# Side-chain changes in an antibody against an MmcQ/YjbR family protein

The target was an MmcQ/YjbR family DNA-binding protein from Cellulomonadaceae.

Target sequence: MPATAFPEHAWLVDLVDELPGARAADQPAWDAVVLWIGDKMFGTIGTDGRGRDLLTLKLPPEDGEALRQAHAFVEPGYRLNKRHWTSVVLADPGAHRDLLAELVEDSYHCLLATLPRWRRREIGLLA

Starting antibody Fv, numbered sequentially along each chain: VH: QITLKESGPTLVKPTQTLTLTCTVSGFPRSYYNVNWIRQPPGKALEWLGVITGDEDKEYNAAFMSRLTITKDNSKNQVVLTMNNMDPVDTATYYCARSDFKSLDDAFEYWGQGTLVTVSS VL: DIQMTQSPSSLSASVGDRVTITCKASQDIYNDVAWYQQKPGKAPKLLIYDASNRATGVPDRFSGSGYGTDFTFTISSLQPEDIATYFCQQDYRYPLTFGQGTKLEIK

Computed backbone of the complex, before any changes:
């Protein structure tokens, strides 16, 4: 079943659910949607203490830092390790769908590359 | 050009802790896993463990009670720590990584290796 | 743990000979096998990945085959510079494991 906690961001949920081996799932205990590849978390959609909806992604530290330096609406990961996690303020006019999709796919591919081959075969990513 | 280099002591006494550093040089464009592998003289290679690009870790169960793999404050260094060294741990220690095309855990890049001798 | 049983442990051959080394996995590992060459005092060098693909810059005389549990590494025409120890490795799941090696000598 598709995640429903953030209906205004359903297109992100759909994007993730179409990535092979990935899924977006409601995590009610965190009031969030969690983005999974296999059993590895690579992102969240959630609301911070200021009421802003954030897409938080695991990215290579150098890429996350470059994004944060380039865009004020990109911040260190909310409630997660600040070196590996980066948050994007979804309501910001600069947070275009093209950019968000690129970042989701980059995060997905980076985390896919950390999985051993038996895990990739288990989730249907190797023939 | 990507290179790896192991550095650390070459002689360790029994019971001491070994610390080795793998320095990654070049122009990496993506997340990479860094593996530690050792080779006792005249014997097969033994995989010790891996730290992934996102800093998850997997250790060979035979060593996990005394083995730690971390990243230094510098993102270009990976550190191996092995406690309670014994003469049977005498080996050449390598760090290695793959070139992510289709070689995720087939090691295209190896350090030169450093021989660690454990003796009194 | 997946055991990789390599044979022979050593062999001696003449320049120009065809050399064959085998590796048997203790379980199905698909084609998740690599082959390495190691010369004395040097780090291993990747020759073959995914059972049959040559790594960049590896001469045509080196080849590999196999799927499942039985894998073969071949040097089609042995050269003097091929004196080394050769290892197989499974890269299917952790812990990653290596064959015991085959020491190749020139007669």
């Amino acid at each position: 079943m598709p995640a429903t906690a953030f209906p205004e961001h359903a297109w992100l949920v759909d994007l993730v659910d179409e990535l092979p081996g990935a899924r977006a799932a409601d995590q009610p205990a965190w009031d969030a949607v969690v983005l999974w590849i296999g059993d590895k978390m690579f992102g969240t959609i959630g609301t911070d203490g200021r009421g802003r909806d954030l897409l938080t992604l695991k990215l290579p530290p150098e890429d996350g830092e470059a994004l944060r330096q380039a865009h004020a609406f990109v911040e260190p990961g909310y409630r997660l390790n600040k070196r590996h996690w980066t948050s994007v303020v979804l309501a910001d006019p600069g947070a275009h769908r093209d950019l968000l999709a690129e970042l989701v796919e980059d995060s997905y591919h980076c985390l896919l590359a950390t999985l051993p081959r038996w895990r990739r075969r288990e989730i249907g990513l190797l023939a | 050009q990507i290179t790896l280099k192991e550095s650390g002591p070459t002689l360790v006494k029994p019971t001491q802790t070994l610390t080795l550093t793998c320095t990654v040089s070049g122009f990496p464009r993506s997340y990479y896993n860094v593996n530690w592998i050792r080779q006792p003289p005249g014997k097969a290679l033994e995989w010790l463990g891996v730290i992934t690009g996102d800093e998850d870790k997997e250790y060979n169960a035979a060593f996990m009670s005394r083995l730690t793999i971390t990243k230094d404050n510098s993102k270009n260094q990976v550190v191996l720590t092995m406690n309670n060294m014994d003469p049977v741990d005498t080996a050449t220690y390598y760090c290695a990584r793959s070139d992510f095309k289709s070689l995720d855990d087939a090691f295209e890049y190896w350090g030169q290796g450093t021989l660690v001798t454990v003796s009194s | 743990d997946i055991q990789m049983t390599q044979s022979p442990s050593s062999l001696s051959a003449s320049v120009g000979d065809r050399v064959t080394i085998t590796c048997k996995a203790s379980q199905d590992i698909y084609n998740d096998v690599a082959w390495y060459q190691q010369k004395p005092g040097k780090a291993p060098k990747l020759l073959i990945y995914d059972a049959s693909n040559r790594a960049t810059g590896v001469p045509d005389r080196f080849s590999g085959s196999g799927y499942g549990t039985d894998f073969t590494f071949t040097i089609s025409s042995l050269q003097p510079e091929d004196i080394a120890t050769y290892f197989c490795q499974q890269d299917y799941r952790y812990p990653l494991t290596f064959g015991q090696g085959t020491k190749l000598e020139i007669k």

All structures and binding changes described here were predicted by a computational model, not observed in experiments.

## The heavy-chain loops

The first candidate had leucine in place of heavy-chain Glu55, which formed a salt bridge with the target's Arg83 and both hydrogen-bonded to and lay against its His84. Placed in the starting design, leucine shifted predicted binding very unfavorably. No reliable pose emerged, but leucine can supply neither polar interaction, which probably contributed.

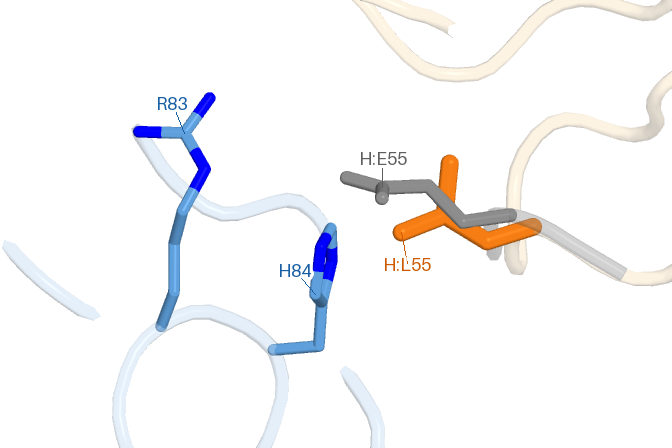
Leucine (orange) in place of heavy-chain Glu55 (gray), with the target's Arg83 and His84 (blue). Here and below, any dashes link polar atoms that lie close in one sampled model; only those that persist from model to model count as bonds in the text.

Next came valine in place of heavy-chain Asn33, which only grazed the target's Ala113 and Thr114. In simulations of the complex, this variant was predicted to bind less favorably than the starting design, which remained the current lead. Its pose was uncertain, and the faint original contacts did not explain the loss.

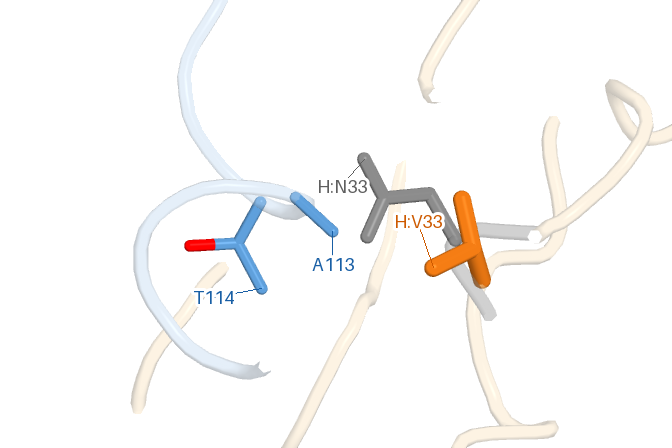
Valine in place of heavy-chain Asn33, laid onto the earlier pose, with the target's Ala113 and Thr114.

One candidate combined lysine in place of heavy-chain Arg29, which had no steady target contact, with asparagine in place of heavy-chain Asp104, which formed a salt bridge with the target's Arg120. Carrying both, the antibody was predicted to attach more firmly, and it became the current lead.

Heavy-chain Lys29 brushed the target's Pro60 and Asp63. Heavy-chain Asn104 rested against the target's Arg117, which gained a salt bridge to light-chain Asp91. Heavy-chain Tyr31 and Leu103 added packing against the target's Thr114 and Leu112, respectively. These gains may have outweighed the lost salt bridge, but neither change could be credited alone.

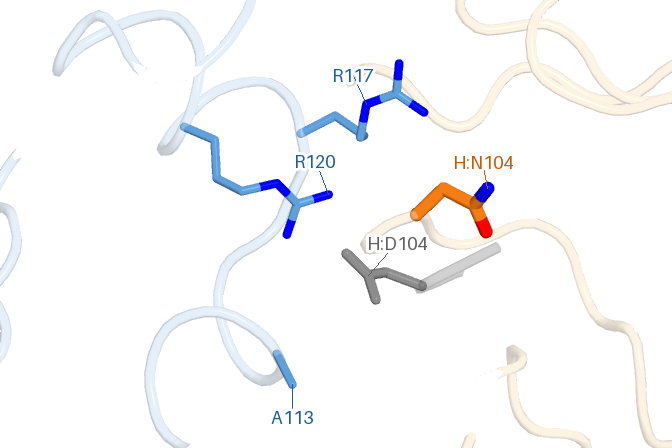
Asparagine in place of heavy-chain Asp104, with the target's Ala113, Arg117 and Arg120.

Heavy-chain Glu55 still engaged the target's Arg83 and His84. Tryptophan in place of Glu55 gave a worse predicted binder. The ring lay against the target's Pro61 and His84, but the salt bridge and hydrogen bond were gone, and several other contacts rearranged. Together with the leucine result, this suggested that hydrophobic bulk could not replace a carboxylate here.

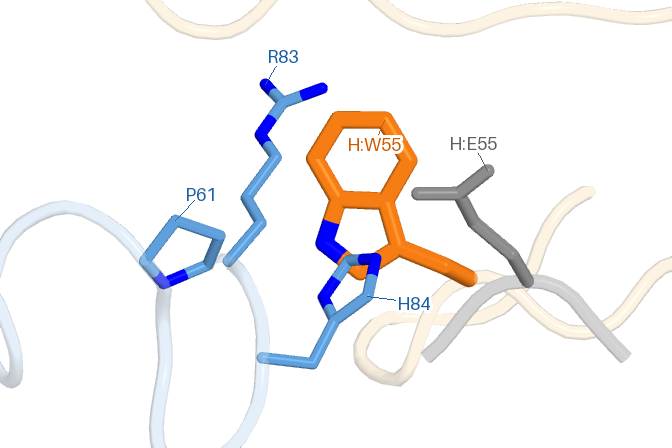
Tryptophan in place of heavy-chain Glu55, with the target's Pro61, Arg83 and His84.

Another candidate had serine in place of heavy-chain Asp56, the salt-bridge partner of the target's Lys40. In the current lead, this change shifted computed binding favorably and was carried forward.

Serine only skimmed the target's Thr114, but the antibody's pose moved. Heavy-chain Tyr31 left the target's Leu59 and Pro60 for its Asp106, which also gained a salt bridge to heavy-chain Lys29. Heavy-chain Ser30 formed a hydrogen bond to the target's Asp63. The benefit probably came from this repositioning more than from serine's own contact.

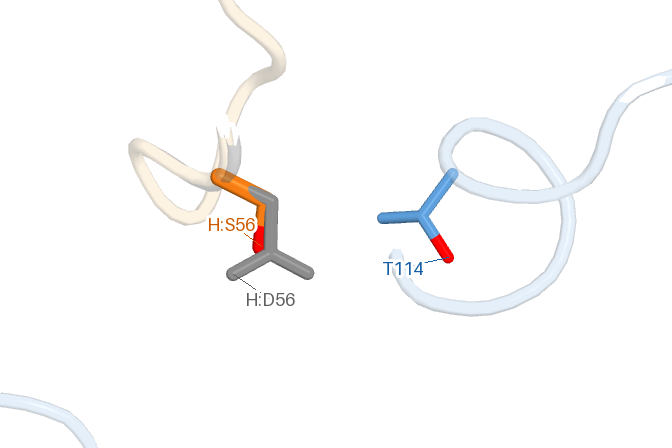
Serine in place of heavy-chain Asp56, with the earlier antibody laid onto the new pose beside the target's Thr114.

## Along the target from Cys110 to Arg120

Isoleucine was tried in place of heavy-chain Gly53, which lightly touched the target's Pro60, Pro61 and Cys110. In simulations, this variant was predicted to bind far less favorably than the current lead. Isoleucine packed against the target's Cys110, but despite some gains elsewhere, heavy-chain Lys29 lost its salt bridge and heavy-chain Tyr31 lost packing against the target's Asp106 and His109. A branched side chain may have demanded room, or a backbone shape, that displaced the neighboring loop.

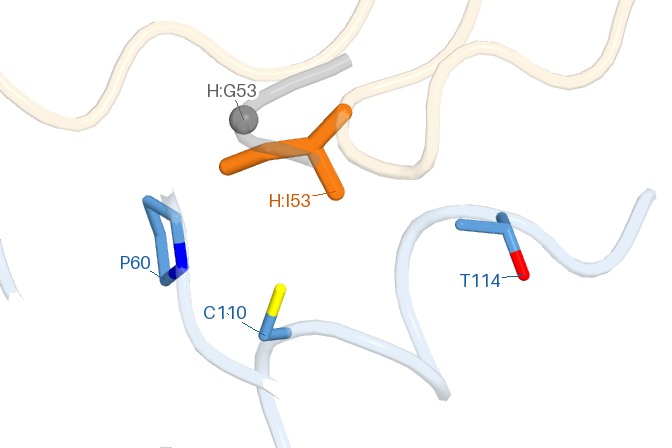
Isoleucine in place of heavy-chain Gly53, with the target's Pro60, Cys110 and Thr114.

The next change put tryptophan in place of heavy-chain Asn33, which by now hydrogen-bonded to the backbone of the target's Ala113. Carrying it, the antibody was expected to attach much less firmly. The model found no dependable pose. Since valine had also fared poorly, the position seemed to suit a small polar side chain.

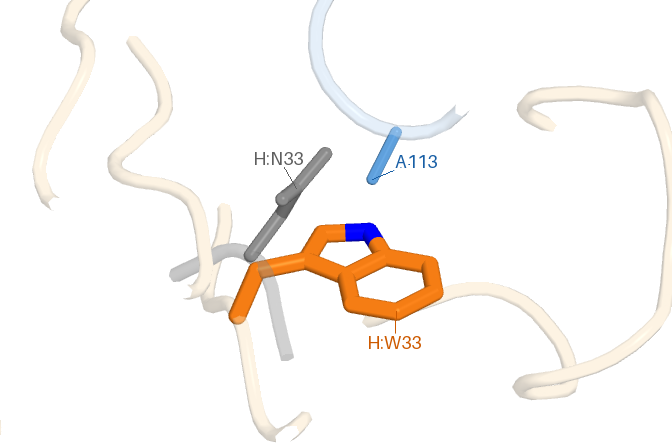
Tryptophan in place of heavy-chain Asn33, with the target's Ala113.

Heavy-chain Ser102 made only glancing contact with the target's Arg120. Tyrosine in place of Ser102 brought essentially no change in predicted binding and was not kept. The ring found no steady partner, which likely explained why its extra surface earned nothing.

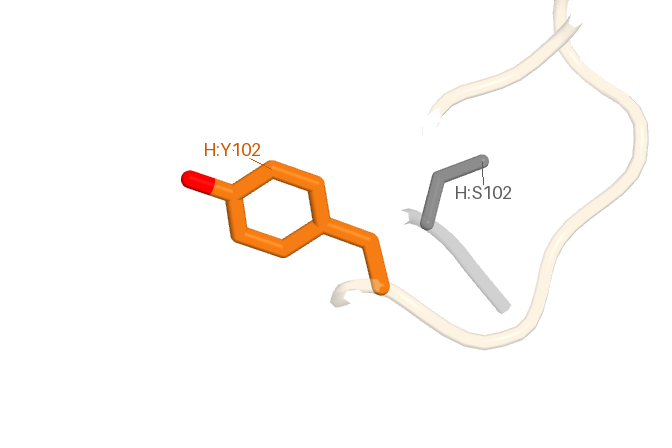
Tyrosine in place of heavy-chain Ser102, with no target residue close enough to draw.

Phenylalanine was then tried in place of heavy-chain Thr52, which rested against the target's Thr114. Placed in the current lead, it shifted modelled binding favorably and was retained. The ring covered both Ala113 and Thr114 of the target, while heavy-chain Lys75, in the framework, came against the target's Glu62. Alanine and threonine each offer a methyl group, and the broader side chain plausibly buried more of this nonpolar patch.

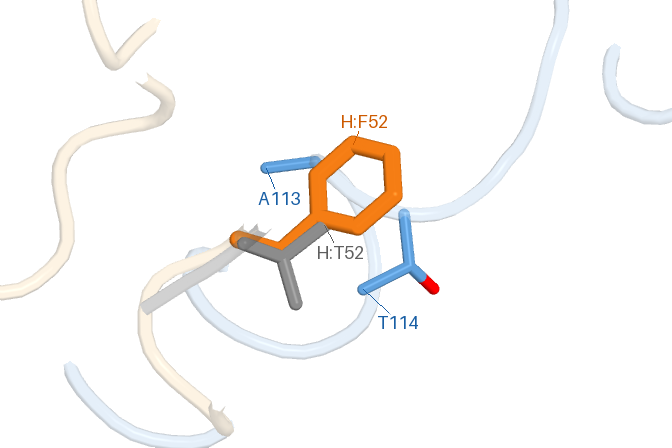
Phenylalanine in place of heavy-chain Thr52, with the target's Ala113 and Thr114.

## Light-chain CDR3 and the target's Trp118

The following candidate had tyrosine in place of light-chain Arg93, which lay against the target's Trp118. In the simulated complex, its computed binding was less favorable than that of the current lead. Tyrosine kept that contact and also reached the target's Pro116, so the contacts did not explain the loss. One possibility was that arginine's positive charge suited the electron-rich tryptophan ring better.

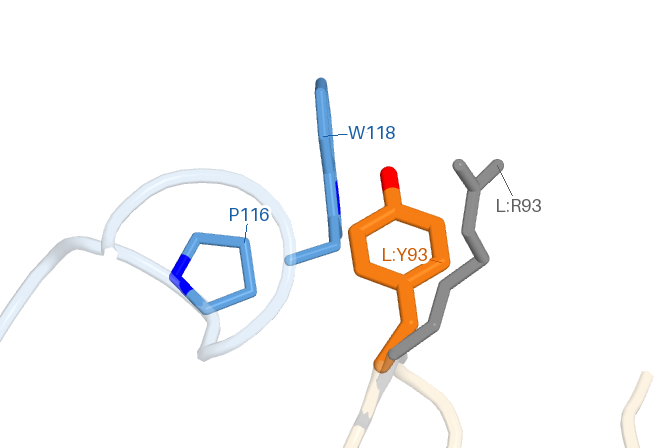
Tyrosine in place of light-chain Arg93, with the target's Pro116 and Trp118.

Leucine went in place of light-chain Tyr92, which packed against the target's Trp118 and made backbone-to-backbone hydrogen bonds with its Arg117 and Trp118. With leucine, the antibody was predicted to attach about as firmly, and the current lead stood. Both hydrogen bonds survived, and leucine packed against both target residues. Because backbone bonds need no particular side chain, another sizeable hydrophobic residue could apparently serve.

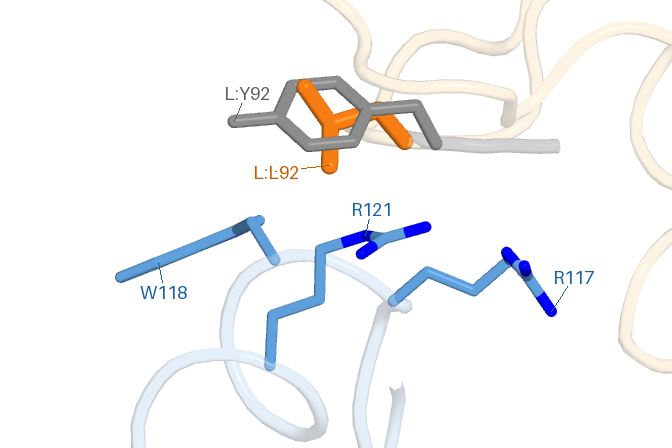
Leucine in place of light-chain Tyr92, with the target's Arg117, Trp118 and Arg121.

## The target's Pro60 and nearby acidic residues

Heavy-chain Gly53 still grazed the target's Pro60, Pro61 and Cys110. Leucine in place of Gly53 made a worse predicted binder. It settled against the target's Pro60 and some contacts formed elsewhere, but heavy-chain Lys29 lost a salt bridge to the target's Glu102, and heavy-chain Ser30 let go of the target's Glu62 and Asp63. As with isoleucine, bulk here seemed to disturb heavy-chain CDR1.

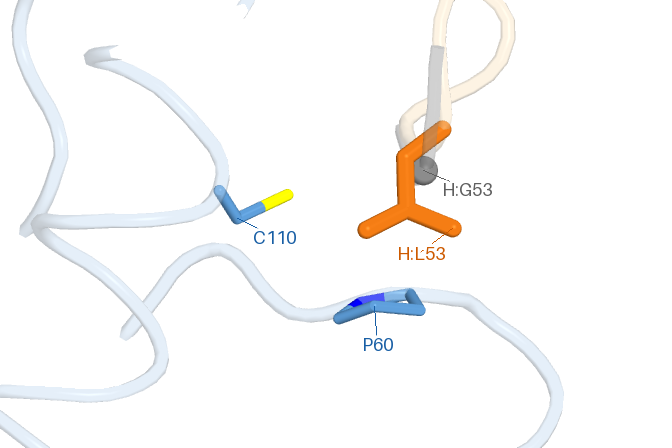
Leucine in place of heavy-chain Gly53, with the target's Pro60 and Cys110.

Arginine was tried in place of heavy-chain Ser30, which touched the target's Glu62 and hydrogen-bonded to its Asp63. In the current lead, this change left predicted binding about where it was and was not adopted. Arginine kept the packing, lost the hydrogen bond and formed no salt bridge. Merely placing a positive charge near acidic residues appeared insufficient.

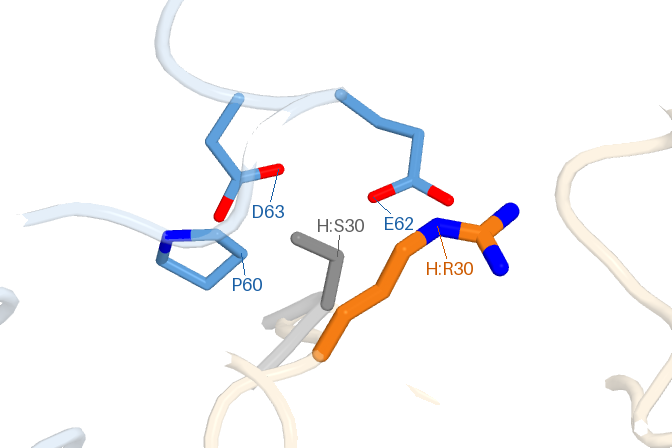
Arginine in place of heavy-chain Ser30, with the target's Pro60, Glu62 and Asp63.

Next came aspartate in place of heavy-chain Tyr31, which hydrogen-bonded to the target's Asp106 and packed against its Asp106, His109 and Cys110. In simulations, the variant was predicted to bind less favorably than the current lead. Aspartate made no lasting target contact. It was probably too short to replace the ring, and the target's Asp106 may have repelled it.

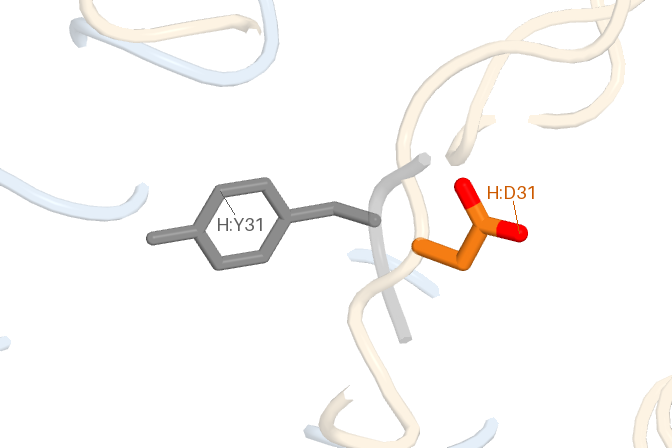
Aspartate in place of heavy-chain Tyr31, with the earlier antibody laid onto the new pose and no target residue close enough to draw.

Another candidate put asparagine in place of heavy-chain Ser30, the partner of the target's Glu62 and Asp63. Carrying it, the antibody was expected to attach with roughly equal firmness, so serine stayed. Asparagine preserved the hydrogen bond and lay against the target's Pro60 and Asp63. Since arginine had lost that bond without evident cost, the position seemed tolerant.

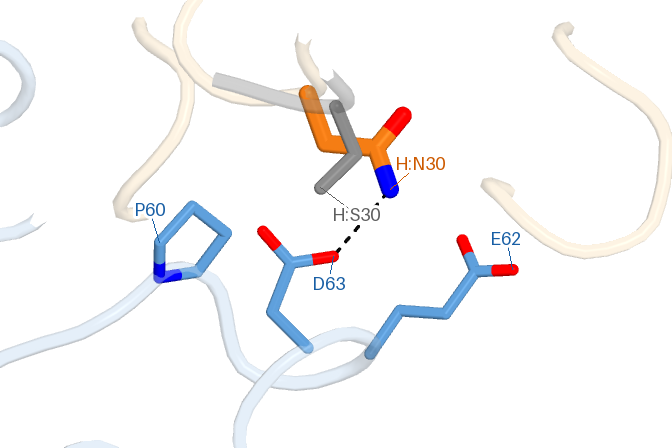
Asparagine in place of heavy-chain Ser30, with the target's Pro60, Glu62 and Asp63.

## Light-chain CDR1 and the target's Arg121

Light-chain Tyr30 rested against the target's Arg121. Aspartate in place of Tyr30 gave a worse predicted binder. It kept the contact and added a salt bridge, so the contacts alone did not account for the result. Light-chain Asp32 already paired with that arginine, and a second carboxylate may not have repaid the cost of shedding water and losing the aromatic ring.

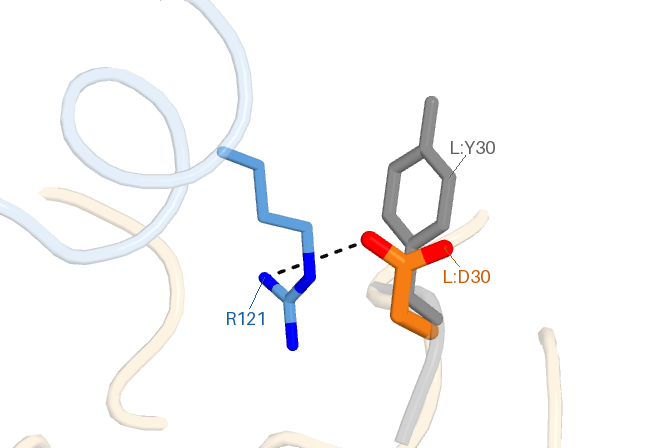
Aspartate in place of light-chain Tyr30, with the target's Arg121.

## The whole interface

The best design overall was predicted to bind far better than the start, and its interface was modelled with confidence. It carried four heavy-chain changes: lysine in place of Arg29, phenylalanine in place of Thr52, serine in place of Asp56 and asparagine in place of Asp104.

Final sequence: VH: QITLKESGPTLVKPTQTLTLTCTVSGFPKSYYNVNWIRQPPGKALEWLGVIFGDESKEYNAAFMSRLTITKDNSKNQVVLTMNNMDPVDTATYYCARSDFKSLNDAFEYWGQGTLVTVSS VL: DIQMTQSPSSLSASVGDRVTITCKASQDIYNDVAWYQQKPGKAPKLLIYDASNRATGVPDRFSGSGYGTDFTFTISSLQPEDIATYFCQQDYRYPLTFGQGTKLEIK

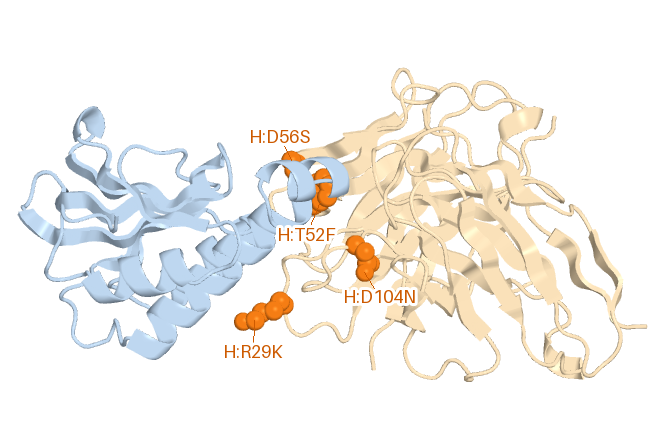
The final complex, with the target pale blue, the antibody pale orange and the changed side chains as orange spheres.

On the heavy chain, the predictions favored aromatic rings at position 31, against the target's Asp106, His109 and Cys110, and at position 52, over its Ala113 and Thr114. They favored heavy-chain Glu55 opposite the target's Arg83, but serine over aspartate at heavy-chain position 56. Heavy-chain Lys29, bridging to the target's Glu102 and Asp106, and heavy-chain Asn104, against its Arg117, were supported only as a pair.

On the light chain, they favored Tyr30 against the target's Arg121, with arginine at position 93 and tyrosine or leucine at 92 against the target's Trp118. Several other contacts carried the modelled interface but went untested. These included heavy-chain Asp54 with the target's Lys58, heavy-chain Leu103 with its Leu112 and Leu126, and light-chain Asp32 and Asp50 with its Arg117.

The predictions disfavored bulk at heavy-chain Gly53, hydrophobic replacements for heavy-chain Asn33 or Glu55, and aspartate in place of heavy-chain Tyr31 or light-chain Tyr30. Heavy-chain positions 30 and 102 tolerated the changes tried without gain. An extra contact or salt bridge was by itself a poor guide to predicted binding, and had to be weighed against what the old side chain supplied and how the neighboring loops responded.